An exposed phenylalanine sits on one of the target's strands, its ring surrounded by side chains from the binder's sheet. The target is Cas2, a CRISPR-associated endoribonuclease from Desulfurobacteriaceae, and the design is a 90-residue minibinder.

Target sequence: MFYVITYDISDDKIRNKLMKLLKNYGRRVQFSCFEVDLTEKELETLKEKIESLIDSSTDKVYIFPVSNYVINDIVKLGIKEKQNESYIL

Starting binder: DDDDIEVELILMRMADGKSLLAIVSLRNVEDKKRERKRVARKYARKMKKLYEKLKDKLGVDSMYVIFQFENSPHIILYKISDDGIRLILG

The two are predicted to dock like this:
């Protein structure tokens, strides 16, 4: 099953360790987002590793189960207010 | 200056079949909490409009929106539904 994992971690050392951990399971999609393909057992193992790495009082990690992209779902959001060319979905 | 803001969108269907997940990546936003919140709210309203256009075609009733910023480790997370725009994190 595919998951998007996103995080809000202020400490650079912890954040870098989490990024290195997540690279073993999938690819970075955006700045603080990874896409991973995991079995349910692999997900539970990953959750345990994340919990041991982060400070639960300050750090946030969200895991979103995802099924598929919407209509080749990488689109650029056009803004007509900008001086640059805009792209409209 | 908002004229310089670059926005990229990735849109996915969540595994529950009833929700969308949007990842909105922002560049050229000033590295201040107040500015991140202001810009995220501005684009959350645009995402609400997109949700309204798509919800019936896709058979969904909500959209989670992750805002992330090129120059900040912080994210902002909203849930969008027919009831409005709800801040989850940020």
């Amino acid at each position: 099953m595919f998951y998007v994992i996103t995080y809000d971690i202020s400490d650079d050392k912890i954040r870098n360790k989490l990024m290195k951990l997540l690279k073993n399971y999938g690819r970075r999609v955006q700045f603080s987002c990874f896409e991973v393909d995991l079995t349910e057992k692999e997900l539970e193992t990953l959750k345990e590793k994340i919990e041991s790495l982060i400070d639960s009082s300050t750090d946030k990690v969200y895991i979103f189960p995802v099924s598929n992209y919407v209509i080749n779902d990488i689109v650029k959001l056009g803004i007509k207010e900008k001086q640059n060319e805009s792209y409209i979905l | 200056d908002d004229d310089d803001i670059e926005v990229e969108l990735i849109l996915m269907r969540m595994a529950d079949g009833k929700s969308l997940l949007a990842i909105v990546s922002l560049r050229n936003v000033e590295d201040k909490k107040r500015e991140r919140k202001r810009v995220a709210r501005k684009y959350a309203r645009k995402m609400k409009k997109l949700y309204e256009k798509l919800k019936d075609k896709l058979g969904v009733d909500s959209m989670y929106v992750i805002f992330q910023f090129e120059n900040s480790p912080h994210i902002i997370l909203y849930k969008i539904s027919d009831d409005g725009i709800r801040l989850i994190l940020g």

That phenylalanine is target F64. Nearby, the binder's first strand pairs with the target's backbone, while its other strands reach toward target D8, F31 and Y62. All mutations are in the binder, and a mutant replaces the parent sequence only if it ranks better. The structures and binding effects are all computed, not measured, and may be mistaken.

## Mutant 1: positions 15 and 64

A15→V changes a loop residue that rests on target P65 and V66 and hydrogen-bonds to the P65 backbone. Y64→L removes a third-strand ring lying against target F64. The mutant ranks worse. Valine keeps the bond and adds target M1 and S67, and leucine still reaches F64, but binder L77 loses that ring. A smaller side chain at 64 may cover it less well.

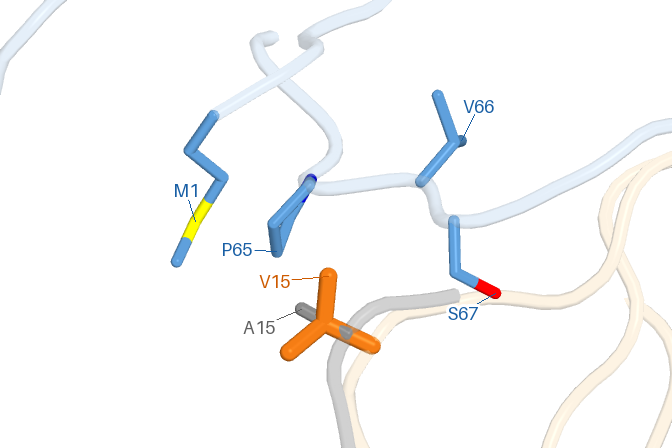
A15→V beside target M1, P65, V66 and S67, with the old side chain gray, the new one orange and target residues blue. Dashes in these pictures mark polar contacts in a single prediction; the text counts only contacts that most of the models share.

## Mutant 2: positions 8, 21, 46 and 69

L21→R replaces a second-strand leucine nestled against target V4 and F64. E8→A, K46→G and F69→Y alter residues that only graze the target. Computed binding drops sharply, and the complex can no longer be modelled reliably. A charge in that hydrophobic patch is a plausible cause, though glycine could also weaken the binder's helix.

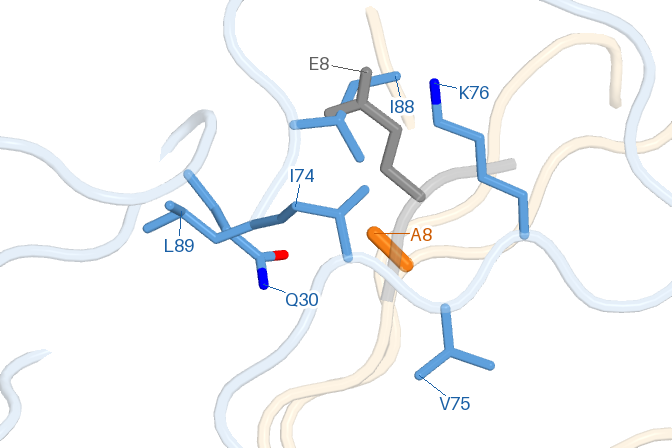
E8→A near target Q30, I74, V75 and K76.

## Mutant 3: positions 42, 43, 73 and 77

K42→L removes a salt bridge to target E81, and Y43→W changes its helix neighbor, which has no lasting contact. P73→I alters a loop touching target R15, while L77→W enlarges a residue lying on target Y62 and F64. This scores far below the parent sequence. Isoleucine meets target S10 instead. Tryptophan 77 keeps both rings, but binder Y64 and I66 lose contacts, which suggests crowding.

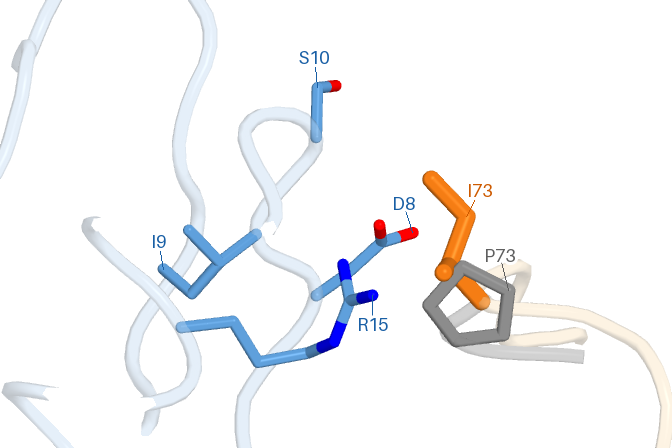
P73→I with target D8, I9, S10 and R15.

## Mutant 4: positions 11, 27 and 88

L11→F changes a first-strand residue that meets target V70 through both backbone and side chain. R27→Q and I88→H alter residues resting on target F31 and Y62, respectively. Computed binding goes down. The binder shifts: F11 trades V70 for target I74, binder R13 loses its backbone bond to target N68, and the other two new side chains hardly reach their partners. Disturbed strand pairing is a likely contributor.

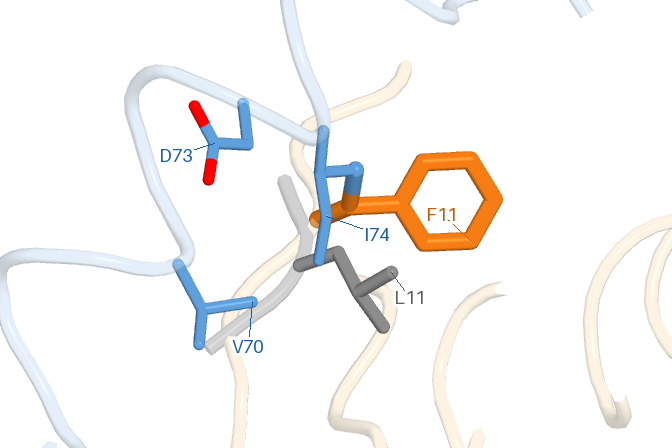
L11→F alongside target V70, D73 and I74.

## Mutant 5: positions 74 and 89

H74→E replaces a loop histidine hydrogen-bonded to target D8, and L89→S shortens a last-strand residue lying against target K60 and Y62. The pair ranks worse. Glutamate all but leaves D8, as expected of like charges. Serine hydrogen-bonds to K60 and Y62, but probably covers too little surface to compensate.

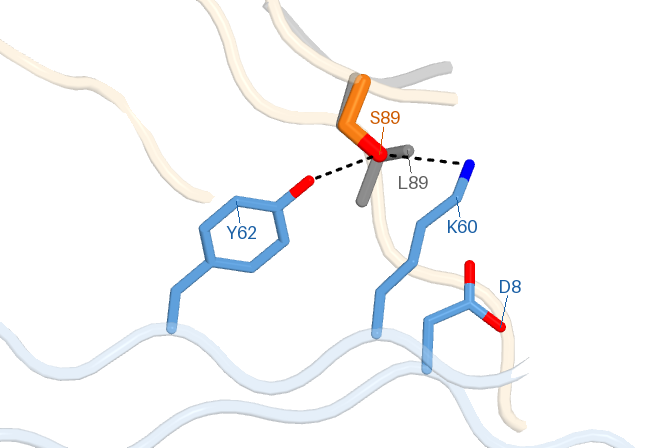
L89→S facing target D8, K60 and Y62.

## Mutant 6: positions 13, 58, 64 and 73

R13→H changes a residue whose backbone pairs with target S67 and N68. L58→K, Y64→R and P73→L replace residues touching target V70, F64 and R15, respectively. The result scores below the parent sequence. Histidine keeps the pairing and leans on N68 and V70, while R64 and L73 retain their partners and K58 pulls away. Putting charges against hydrophobic surface may be the cost.

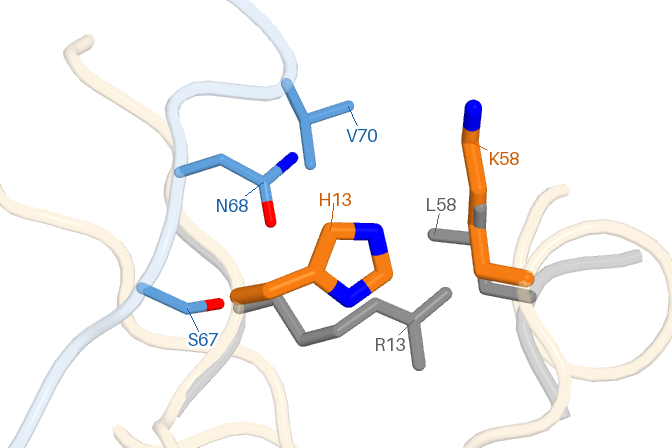
R13→H and L58→K around target S67, N68 and V70.

## Mutant 7: positions 10, 14, 43 and 77

I10→V trims a contact with target Y69. M14→Y and L77→I both border target F64, and Y43→L changes a helix residue with no regular partner. The mutant ranks far worse. Valine keeps Y69, leucine finds target I79, and tyrosine stays on F64 while its backbone bonds to target S67. However, binder I77 and Y64 both lose F64, so the fit around that ring has probably suffered.

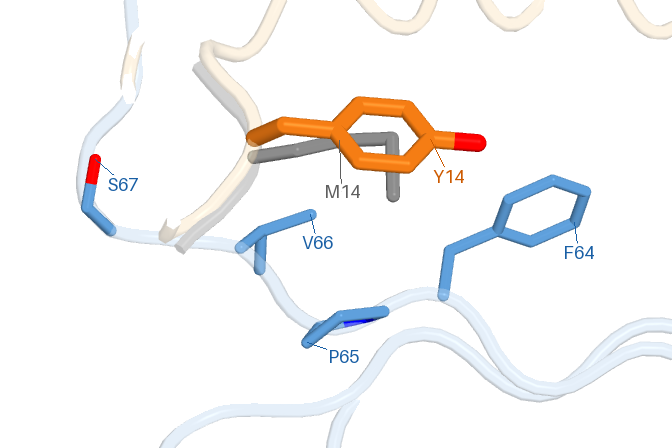
M14→Y next to target F64, P65, V66 and S67.

## Mutant 8: positions 6, 9 and 27

E6→D shortens a residue that skims target K82, L9→Y changes one backbone-bonded to target V75, and R27→H alters a contact with target F31. Computed binding is essentially unchanged, so the parent sequence stays. Histidine still meets F31, but tyrosine loses the V75 bond, and binder K42 loses its salt bridge. The contacts do not explain why this costs so little.

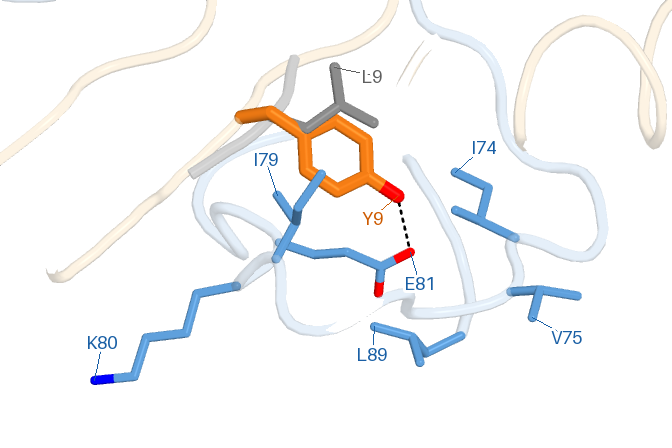
L9→Y near target I74, V75, I79 and L89.

## Mutant 9: positions 68 and 70

Q68→H replaces a third-strand residue that touches target Q30 and F31 and bonds to the S32 backbone. E70→I changes a loop residue also lying on F31. Together they rank worse. Histidine bonds to the F31 backbone instead, isoleucine makes no lasting contact, and binder S25 and R27 both let go of F31. The cluster around this ring appears to loosen.

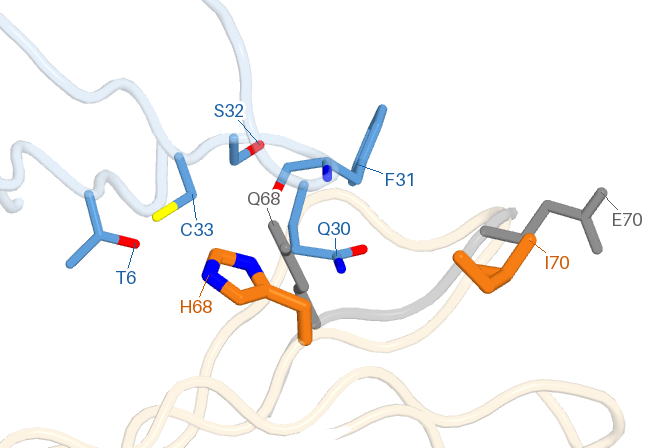
Q68→H and E70→I by target Q30, F31, S32 and C33.

## Mutant 10: positions 10 and 73

I10→S removes a hydrophobic contact with target Y69, and P73→G replaces the proline against target R15. Computed binding falls a long way. Serine bonds to target Q30, glycine only brushes the surface, and contacts with both F31 and F64 of the target thin out. Lost hydrophobic bulk and a floppier loop could each contribute.

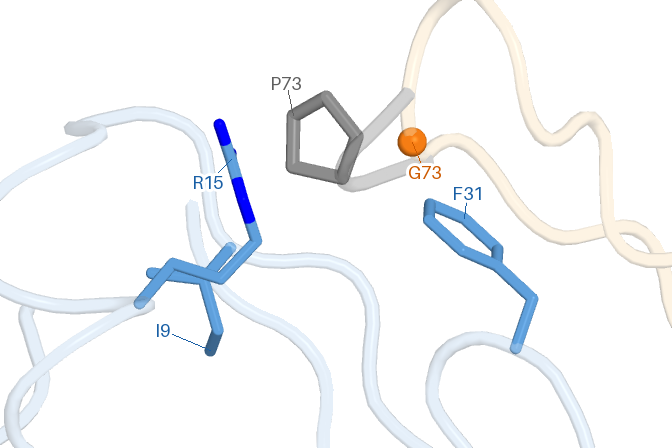
P73→G with target I9, R15 and F31.

## Mutant 11: positions 21, 46 and 69

L21→M changes the residue on target V4 and F64, while K46→Q and F69→M alter glancing contacts with target E81 and F31. This mutant scores far below the parent sequence. M21 keeps both partners and Q46 reaches target L89, though binder Y64 loses F64. The contacts hardly account for so large a drop; perhaps F69 supports the binder's own fold.

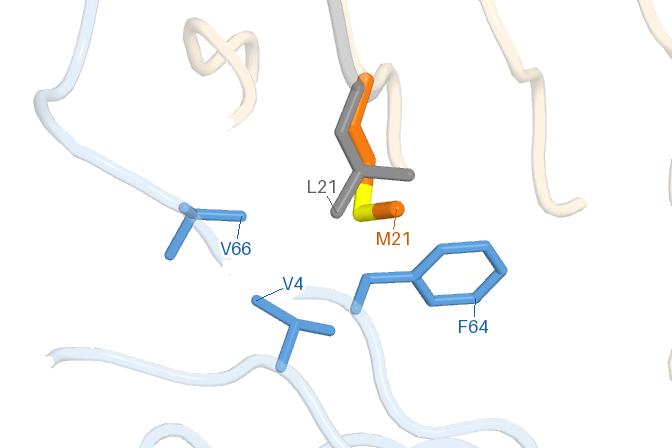
L21→M against target V4, F64 and V66.

## Mutant 12: positions 1, 7 and 64

D1→S changes the free N-terminus, V7→A trims a first-strand residue touching target L77, and Y64→W enlarges the ring on target F64. Computed binding goes up, and this becomes the parent sequence. Alanine keeps L77 and gains a backbone bond to it, extending the strand pairing. Tryptophan plausibly offers F64 a broader face, in keeping with the poorer leucine and arginine mutants, though neither gain is isolated.

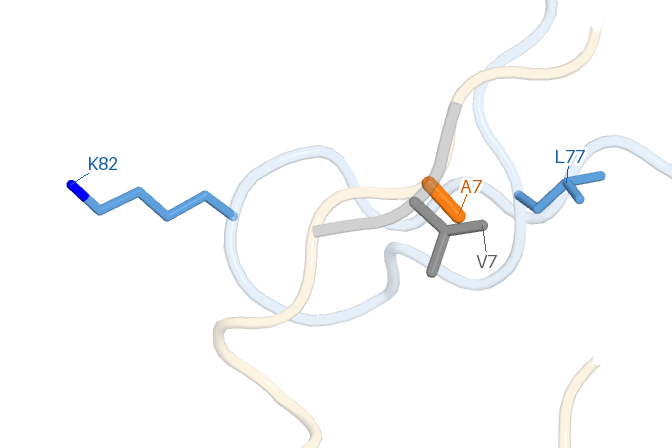
V7→A beside target L77 and K82.

## Mutant 13: positions 15, 24 and 70

A15→R lengthens the residue on target P65 and V66, V24→G removes a side chain grazing target L77, and E70→F changes a contact with target F31. The combination ranks far worse. Arginine reaches target M1 and bonds to Y3 but gives up V66, and phenylalanine scarcely meets F31. Binder L9 also loses target L77, perhaps because glycine weakens the sheet.

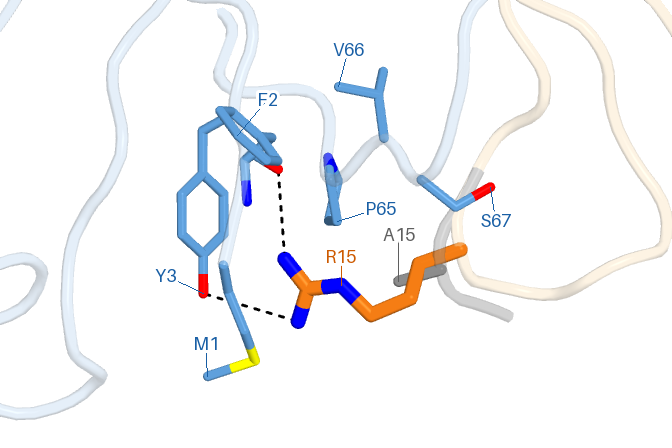
A15→R among target M1, Y3, P65 and V66.

## Mutant 14: positions 70 and 77

E70→K reverses a charge beside target F31, and L77→F enlarges the residue on target Y62 and F64. Computed binding goes down. Both keep their partners, yet binder A7 and L9 lose their backbone bonds to target L77 and V75. The larger ring may be displacing the binder enough to undo that distant pairing.

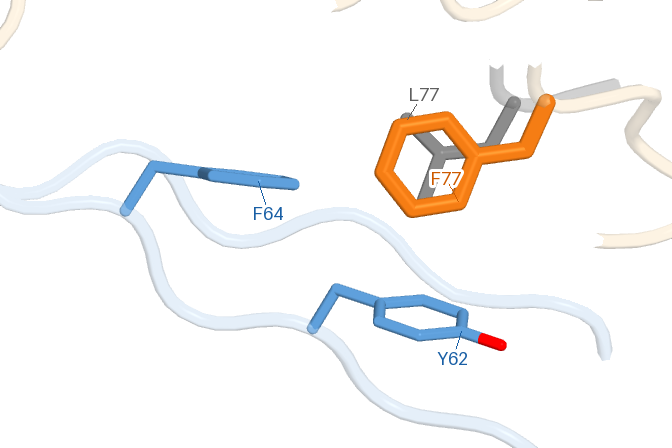
L77→F against target Y62 and F64.

## Mutant 15: positions 13 and 89

R13→Y changes the residue paired with target S67 and N68, and L89→H the one against target K60 and Y62. This scores above the parent sequence, and both mutations carry forward. Tyrosine keeps the pairing and lies over N68 and V70, as histidine did in a poorer mutant. H89 retains its partners and adds a hydrogen bond to target D8, apparently combining the bulk that serine lacked with useful polarity.

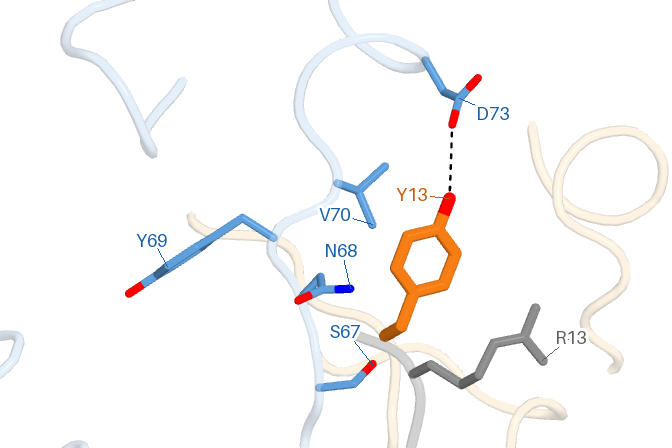
Y13, from R13→Y, with target S67, N68, Y69 and V70.

## Mutant 16: positions 3, 43, 61 and 68

D3→S, Y43→F and D61→T change residues with no lasting target contact. Q68→D shortens one that touches target Q30, F31 and C33 and bonds to the S32 backbone. The mutant ranks better and takes over as the parent sequence. Aspartate bonds to the backbones of both F31 and S32, a good use for a short carboxylate. F43 settles against target L77 and I79, and S3 meets target K80. Any of these could contribute.

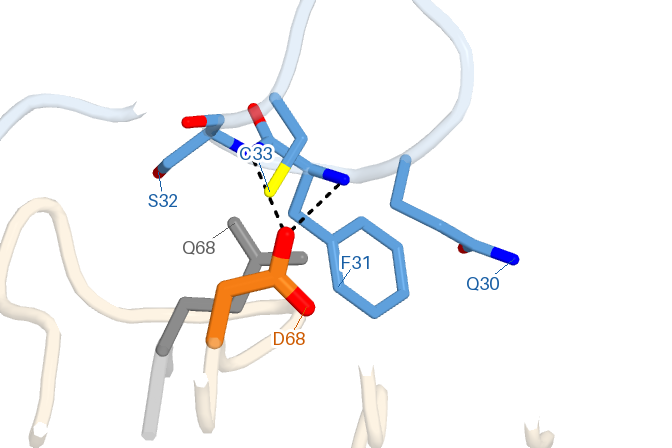
Q68→D beside target Q30, F31, S32 and C33.

## Mutant 17: positions 8, 21 and 50

E8→F changes a contact with target I74, L21→I reshapes the residue on target V4, F64 and V66, and L50→T alters a helix residue brushing target Y87. It scores about level with the parent sequence and is not kept. Phenylalanine adds target K76, isoleucine retains only F64, and threonine has no regular partner. Gains and losses may simply cancel.

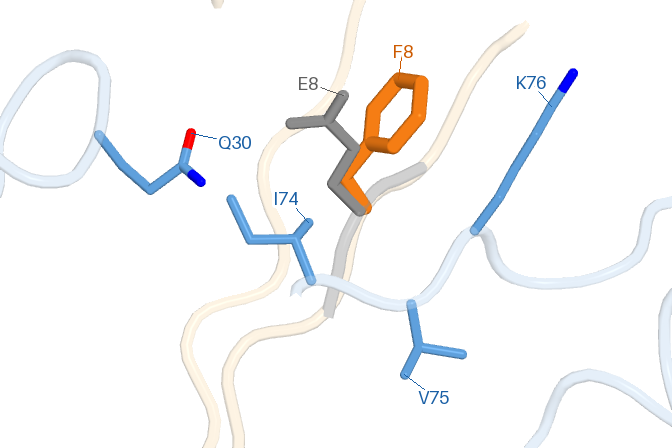
E8→F near target Q30, I74, V75 and K76.

## What the target wants

The best design is mutant 16, which ranks far better than the start and has a confidently predicted interface. It carries D1→S, D3→S, V7→A, R13→Y, Y43→F, D61→T, Y64→W, Q68→D and L89→H.

Final binder: SDSDIEAELILMYMADGKSLLAIVSLRNVEDKKRERKRVARKFARKMKKLYEKLKDKLGVTSMWVIFDFENSPHIILYKISDDGIRLIHG

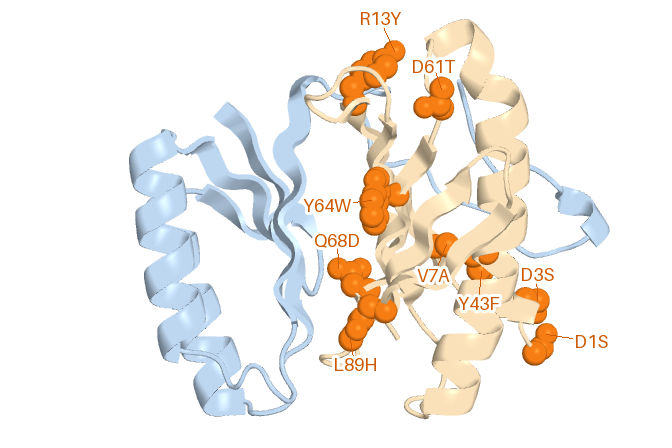
The final complex, with the target pale blue, the binder pale orange and side chains that differ from the start as orange spheres.

Because mutations came in groups, single-position preferences remain inferences. The predictions favor an edge strand, binder residues 7 to 15, whose backbone pairs with the target between P65 and L77. Alanine suits both ends, with hydrophobic residues at 10 and 11 and tyrosine at 13. Target F64 is best served by a large aromatic at binder 64, supported by M14, L21, I66 and L77, while binder F43 covers target L77 and I79.

The polar patches favor specific partners: aspartate at binder 68 for the backbone of target F31 and S32, and histidines at 74 and 89 for target D8. The salt bridge to target E81 appears dispensable.

The predictions argue against charges around target F64, an acid facing target D8, larger residues at binder 15, and glycine in the binder's strands or helix. Every mutant replacing binder E70, P73 or L77 also ranks worse, so these are best left in place.